Client: My target is SecB from Campylobacterales, a chaperone involved in bacterial protein export. The site lies where its strands meet a helix, and I have a 77-residue minibinder for it.

Target sequence: MQPNGFQIKTIQFKKLDFERVEELREEIDLDCDSAISAVAKKNAENEYVIQLNVNLSFKQGDMEIFYIRLVMIGTVEVGNAFKESLLNNAVLIMQFYLQPIVEQMITIAKLPPLDLPFIDFGEFEVKIES

Starting binder: GILIQTGEVRLRLSEEVILVVDVEVEKFIDPETGKVYDARPYYNVTVEGADPEEAAEIEEDGKKLAEAIIAALAVNN

Co-folded model of the target and the binder:
């Protein structure tokens, strides 16, 4: 039984994609657009499965230069003090594992350092499906 | 028992250059407690389409990516 009501048992990746689709152009700013969603499903009395979907698009104006597409699966064991609102905290932990992966992908692509979008704690709601 | 977790990423760096990172974590589970007592990471890094000198530089960065993916896969309870 976990003191905080949950514990992440496993992390898996269904998708870890990166592709440069255009060359960088001089004199145009590089921007990052993000689309992040998380869906949780109760798998057993004491277990949830969370799918975190992350799509990052790096653009100069309207032109996509490269993208990162990730699907990360977390299996969460829950205890007696668990509340479903704590699933937001589980997603935050999953994001912390993801951050160095994305940073290394950006380094390999030789792009300038960028501030990556994060889910604000408390403003993110995990959708729960049955 | 043994649990094997894997990850593969393909990074297209240009029209011709592709970095492939394959990782695997073997987790050894105590049958009495159900806890992971050992975890053994493995990785393979392949660079396609680059000359040997460029490939070596990309390969070094690919190893760092592999280590980051392994760290996520190695999470245990």
């Amino acid at each position: 039984m976990q003191p905080n009501g949950f514990q992440i048992k496993t992390i898996q990746f269904k998708k870890l994609d990166f592709e440069r689709v255009e060359e960088l152009r001089e004199e145009i700013d590089l921007d990052c657009d993000s689309a992040i969603s998380a869906v949780a499903k109760k798998n057993a009395e004491n277990e949830y499965v969370i799918q975190l979907n992350v799509n990052l698009s790096f653009k100069q104006g309207d032109m996509e230069i490269f993208y990162i597409r990730l699907v990360m699966i977390g299996t969460v064991e829950v205890g007696n003090a668990f509340k479903e609102s704590l699933l937001n905290n589980a997603v935050l932990i999953m994001q912390f594992y993801l951050q160095p992966i994305v940073e290394q992908m950006i380094t390999i692509a030789k792009l300038p350092p960028l501030d990556l979008p994060f889910i604000d704690f408390g403003e993110f709601e995990v959708k729960i499906e049955s | 028992g043994i649990l094997i977790q894997t990850g593969e990423v393909r990074l297209r760096l240009s029209e011709e250059v592709i970095l492939v990172v394959d990782v695997e974590v073997e987790k050894f589970i105590d049958p009495e407690t159900g806890k992971v007592y050992d975890a053994r990471p493995y990785y393979n890094v392949t660079v396609e389409g680059a000359d040997p000198e460029e490939a070596a530089e990309i390969e070094e960065d690919g190893k760092k990516l592999a280590e980051a993916i392994i760290a996520a896969l190695a999470v245990n309870n």

How do they fit together?

Consultant: The binder's first strand runs along target I11, L16, F18 and R20. Its helix rests against target F13 and a helical surface made of Y97, P100, I101, Q104 and I108. All structures and binding effects here are computed predictions, not experimental findings. Each candidate is compared with the parent, meaning the best design so far.

Client: Choose one label for the binder mutations R12->A and N77->G together: beneficial, detrimental or neutral.

Consultant: Neutral, as predicted, so the parent stays. Binder A12 still touches target E19 but loses the backbone hydrogen bonds to target F18 and R20. At the binder's tail, G77 gains a backbone hydrogen bond to target Q7. The changes may offset each other, or both may matter little.

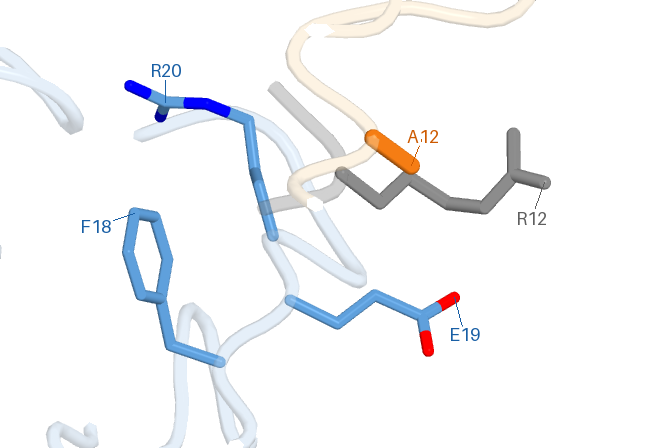
R12->A beside target F18, E19 and R20, with the old side chain gray, the new one orange and target residues blue. In every panel, a dashed line is a polar contact in that particular model; only those that persist from model to model count as bonds in the text.

Client: Does the A72->V, V75->W candidate bind less or more avidly than the parent?

Consultant: Far less avidly in the prediction, and neither mutation is kept. Binder V72 adds target I11 and I101 to the F13 and Y97 that alanine touches, while W75 trades target T10 for I8. Along the binder helix, however, D61, L65 and A68 lose contacts with target Q104, I101 and P100, respectively. The extra bulk may prop the helix away, though neither mutation can be blamed alone.

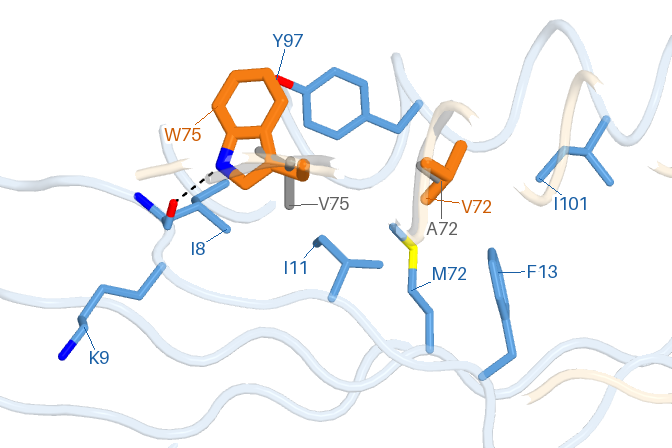
A72->V and V75->W among target I8, I11, F13, Y97 and I101.

Client: Does I58->L with V75->Y show enhanced affinity?

Consultant: Yes, predicted affinity is enhanced, and this becomes the parent. In the binder's end loop, Y75 keeps target I11 and Y97, gives up T10 and reaches I8 and I93. Binder L58 grazes target I108, where isoleucine has no steady contact, and binder N77 gains a hydrogen bond to the backbone of target I8. Wider hydrophobic coverage may help, but the credit belongs to the pair.

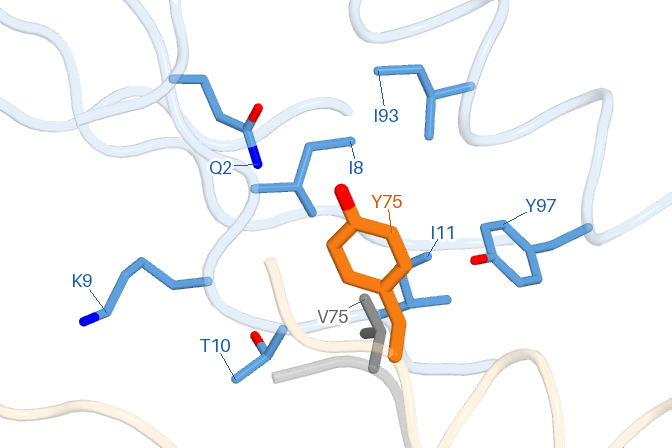
V75->Y with target I8, T10, I11, I93 and Y97.

Client: Suppose I introduce A68->L. What happens to binding?

Consultant: Predicted binding increases, and L68 is carried forward. This binder helix position shifts from target P100 and I101 to I101 and Q104, and leucine plausibly fills the space between the helices better. Binder T6 and R10 also gain backbone hydrogen bonds to target F13 and L16. The gains apparently outweigh losses that include the contacts of binder D61 and K64 with target Q104.

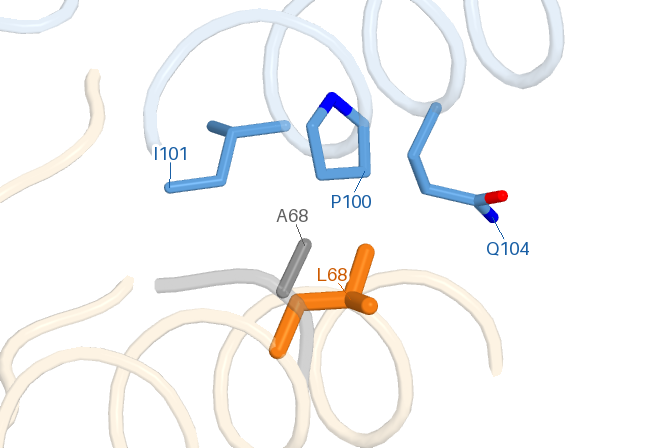
A68->L facing target P100, I101 and Q104.

Client: Evaluate the effect of L58->A with L73->D on affinity.

Consultant: Computed affinity decreases sharply, so the parent stands. Binder L73 lies against target I11 and F13, whereas aspartate only brushes I11. Binder A58 loses a faint contact with target I108, and binder Q5 and R10 lose hydrogen bonds to the target's strands. A charge on a hydrophobic patch is the likelier culprit, although the pairing leaves that unproven.

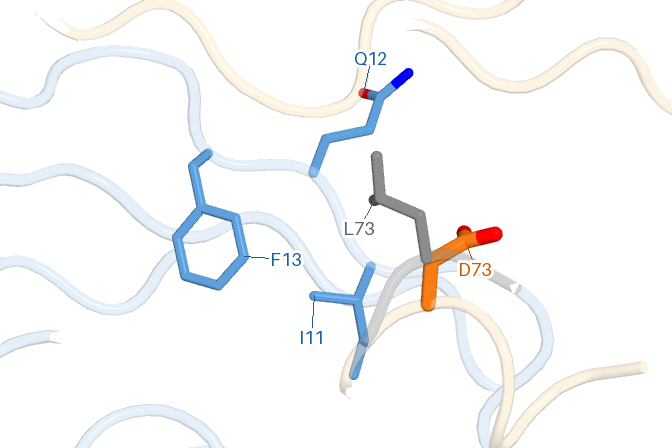
L73->D near target I11, Q12 and F13.

Client: Is G7->A beneficial, detrimental or neutral?

Consultant: Beneficial, by prediction, and A7 joins the parent. Glycine in the binder's first strand hardly reaches target F13, while alanine sets a methyl group against that residue. Alanine also makes a strand less flexible, which may contribute. Other contacts shift both ways: binder D61 regains its hydrogen bond to target Q104, and binder T6 loses its bond to target F13.

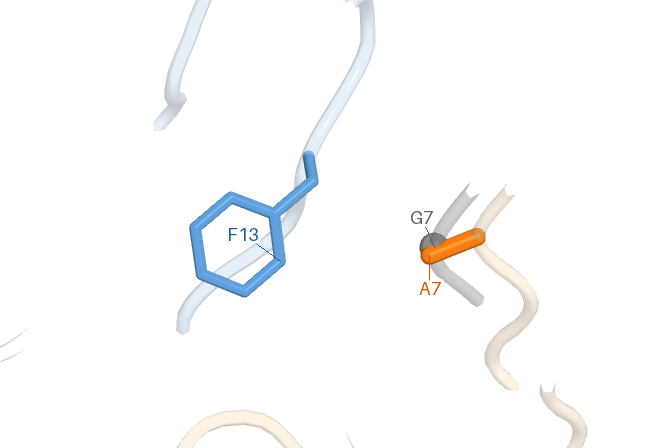
G7->A next to target F13.

Client: Would R12->Y with Y75->F bind less or more avidly?

Consultant: About equally avidly in the model, so the parent is unchanged. Binder Y12 keeps arginine's backbone bonds to target F18 and R20 and its contact with E19. Binder F75 adds target I11 and I93, while binder R10 loses its backbone pairing. The tyrosine hydroxyl at position 75 appears dispensable.

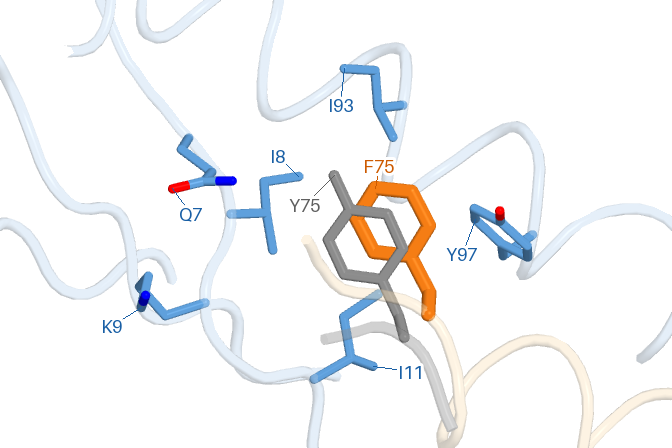
Y75->F with target I8, I11, I93 and Y97.

Client: Does R12->E with L13->F enhance affinity over the parent?

Consultant: No, predicted affinity is diminished, and both are dropped. Binder E12 loses its backbone pairing and puts a negative charge near target E19. Binder F13 keeps target I108 and A109 but loses leucine's contacts with F18 and R20, and binder A7 and R10 lose contacts too. Since the candidate with alanine at 12 holds level without that position's pairing, charge repulsion or a poorly fitting ring seems the better explanation.

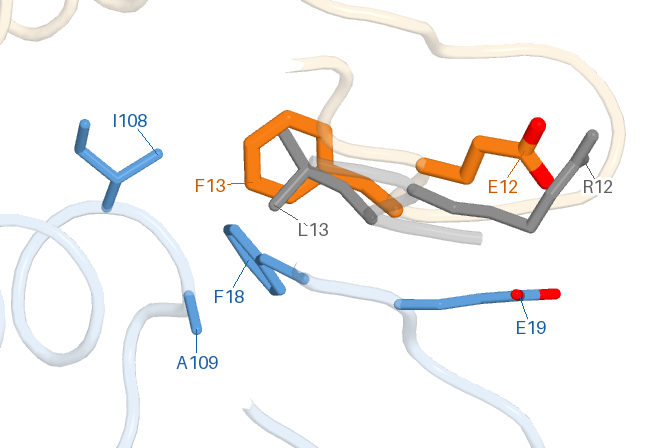
L13->F and R12->E beside target F18, E19, I108 and A109.

Client: What happens to binding with T46->E and N77->Q?

Consultant: Predicted binding stays put, as does the parent. Position 46, on the binder's third strand, has no steady target contact with either side chain. Binder Q77 keeps the backbone hydrogen bond to target Q7 and loses only the packing against it.

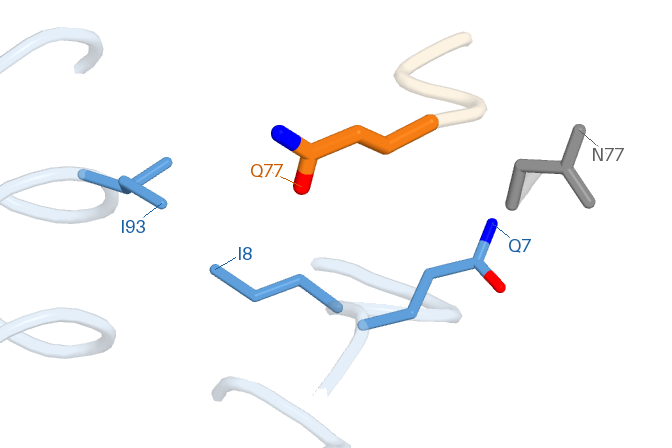
N77->Q near target Q7, I8 and I93.

Client: Evaluate the effect of D61->N.

Consultant: There is no discernible effect on computed affinity, and it is not retained. Like aspartate, N61 in the binder helix makes a backbone hydrogen bond to target Q104 and rests on I108. The two have similar shapes, so the charge seems unimportant.

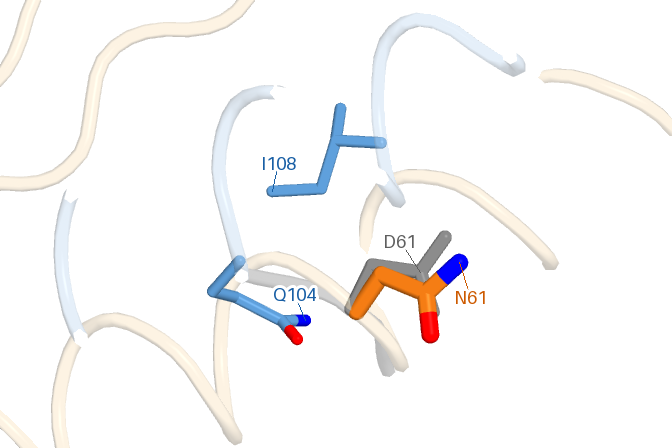
D61->N with target Q104 and I108.

Client: Which label fits A7->V with K64->T: beneficial, detrimental or neutral?

Consultant: Neutral is the prediction, so the parent stays. Binder V7 touches target F13 as alanine does, and T64 meets target Q104 more fully than lysine. Against that, binder R10 loses its backbone bonds and L13 loses target A109, perhaps cancelling any gain.

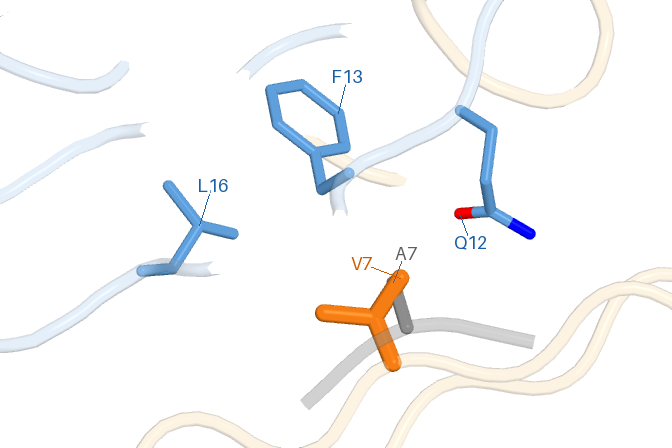
A7->V beside target Q12, F13 and L16.

Client: Does the K64->F candidate bind less or more avidly?

Consultant: About equally avidly, as modelled, and K64 remains. The ring lies against target Q104, which lysine only skims, while the binder's tail loses packing with target Q7 and I8. More contact with this polar residue from position 64 again brings no evident reward.

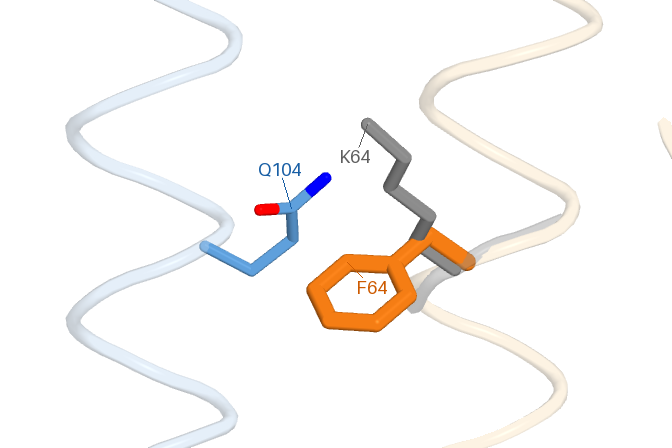
K64->F facing target Q104.

Client: Does R10->W show enhanced affinity?

Consultant: No, predicted affinity is comparable, and R10 stays. Both binder residues pair with target L16 and F18 through the backbone. Those hydrogen bonds need no particular side chain, which probably explains why such a large change is tolerated.

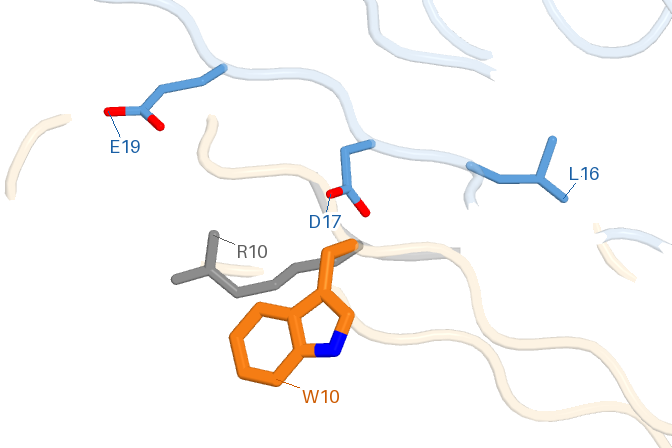
R10->W along target L16, D17 and E19.

Client: If I introduce A71->K and N77->Q, what happens to binding?

Consultant: Binding is expected to hold level, so neither is adopted. In the binder helix, K71 just reaches target Y97, where alanine has no steady contact. Binder Q77 still touches target Q7 but lacks the hydrogen bond. Both positions look peripheral.

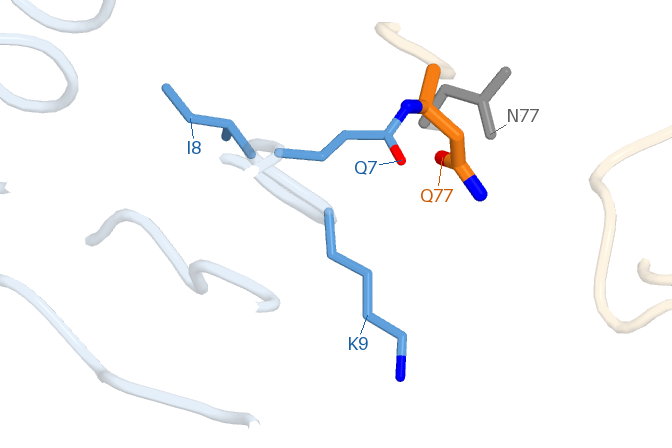
N77->Q beside target Q7, I8 and K9.

Client: Evaluate I69->L with Y75->L.

Consultant: Predicted affinity shows no discernible change, and the parent stands. Binder L69 keeps target F13 and I101 but loses L16, while L75 adds target I11 to I8 and Y97. Both positions remain hydrophobic, which may be enough to preserve the fit.

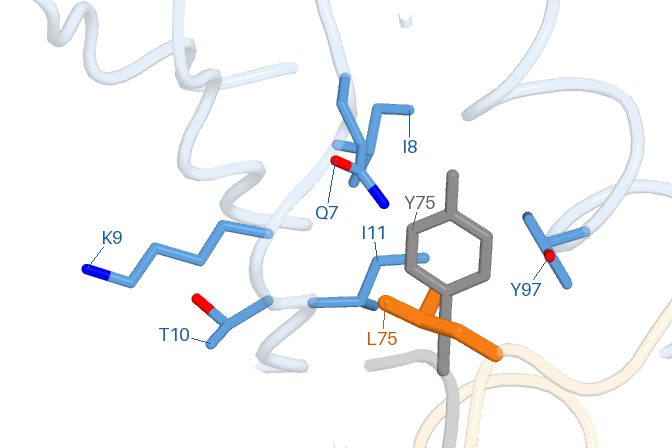
Y75->L among target I8, T10, I11 and Y97.

Client: Choose a label for Y75->L with N77->Q.

Consultant: Neutral, according to the model, so neither carries forward. Binder L75 adds target K9 and I11 to tyrosine's contacts, while Q77 lets go of target Q7. This suggests that neither an aromatic ring at 75 nor the tail's hydrogen bond is essential.

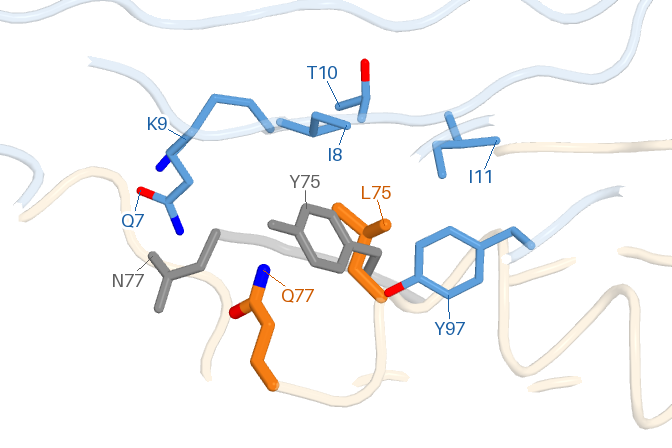
Y75->L and N77->Q with target Q7, I8, K9, I11 and Y97.

Client: Would E57->D bind less or more avidly than the parent?

Consultant: About equally avidly in the prediction, and E57 stays. The shorter side chain in the binder helix loses the salt bridge to target K110. Meanwhile binder N76 gains contacts with target I11 and Y97, and its neighbours lose some packing. The salt bridge is either worth little or compensated for.

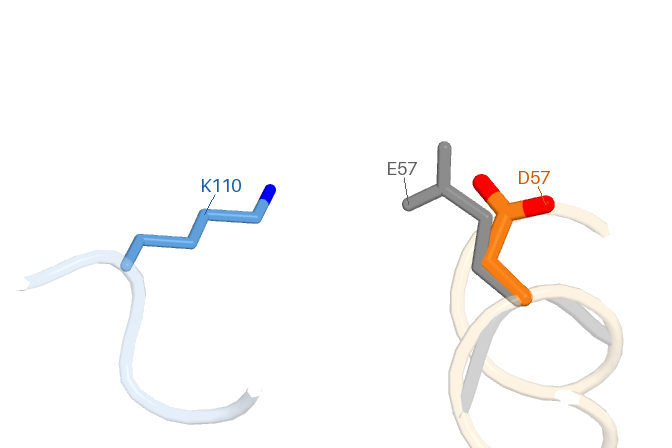
E57->D near target K110.

Client: Does V9->A with Y75->V show enhanced affinity?

Consultant: Yes, predicted affinity is enhanced, and both are kept. Binder A9, in the first strand, still touches target L16. Binder V75 holds target I8 and Y97 and adds T10 and I11, though N77 loses its hydrogen bond to target Q7. Smaller side chains may let the strand and loop settle more comfortably. Yet an earlier pair improves with the opposite change at 75, so valine cannot be declared superior, and the contacts do not fully explain the gain.

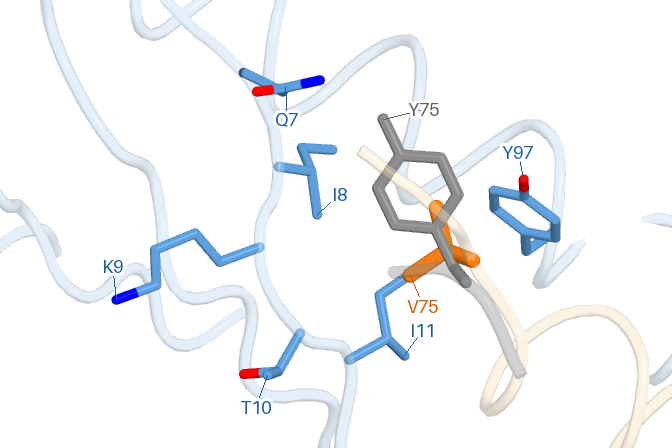
Y75->V among target I8, T10, I11 and Y97.

Client: Which candidate is best overall?

Consultant: That last one, which is predicted to bind far better than the start and has a confidently modelled interface. It carries G7->A, V9->A, I58->L and A68->L, with position 75 back at valine. Only G7->A and A68->L show their benefit as single mutations.

Final binder: GILIQTAEARLRLSEEVILVVDVEVEKFIDPETGKVYDARPYYNVTVEGADPEEAAELEEDGKKLAELIIAALAVNN

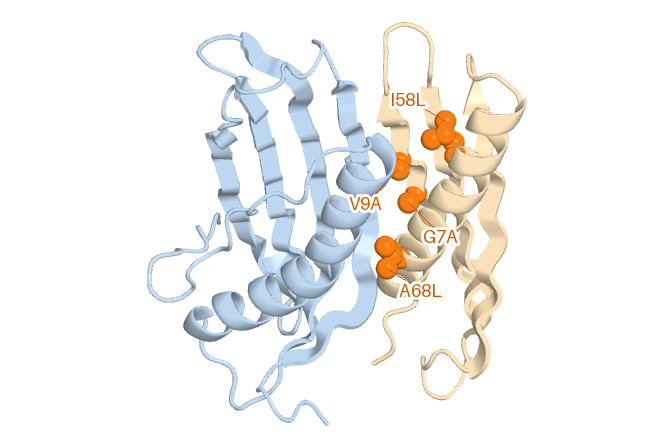
The whole final complex, with the target pale blue, the binder pale orange and side chains that differ from the start as orange spheres.

Client: What does this target want from a binder?

Consultant: The predictions favor a strand paired with the target's backbone, next to a hydrophobic helix face. On the binder strand, they favor alanine over glycine at 7 against target F13, a small hydrophobic residue at 9 against target L16, and leucines at 11 and 13 over target F18 and I108. Binder positions 10 and 12 bond through the backbone and accept aromatic replacements.

On the binder helix, leucine is favored over alanine at 68. Together with L65, I69, a small A72 and L73, it covers target F13, Y97, I101, Q104 and I108. Binder position 75 suits valine, leucine, phenylalanine or tyrosine against target I8 and Y97, while the mutations at 46, 57, 61, 64, 71 and 77 make little predicted difference.

The predictions disfavor added bulk at binder 72 and 75 together, aspartate at 73 combined with alanine at 58, and glutamate at 12, close to target E19, combined with phenylalanine at 13. Each of those warnings rests on a pair of mutations.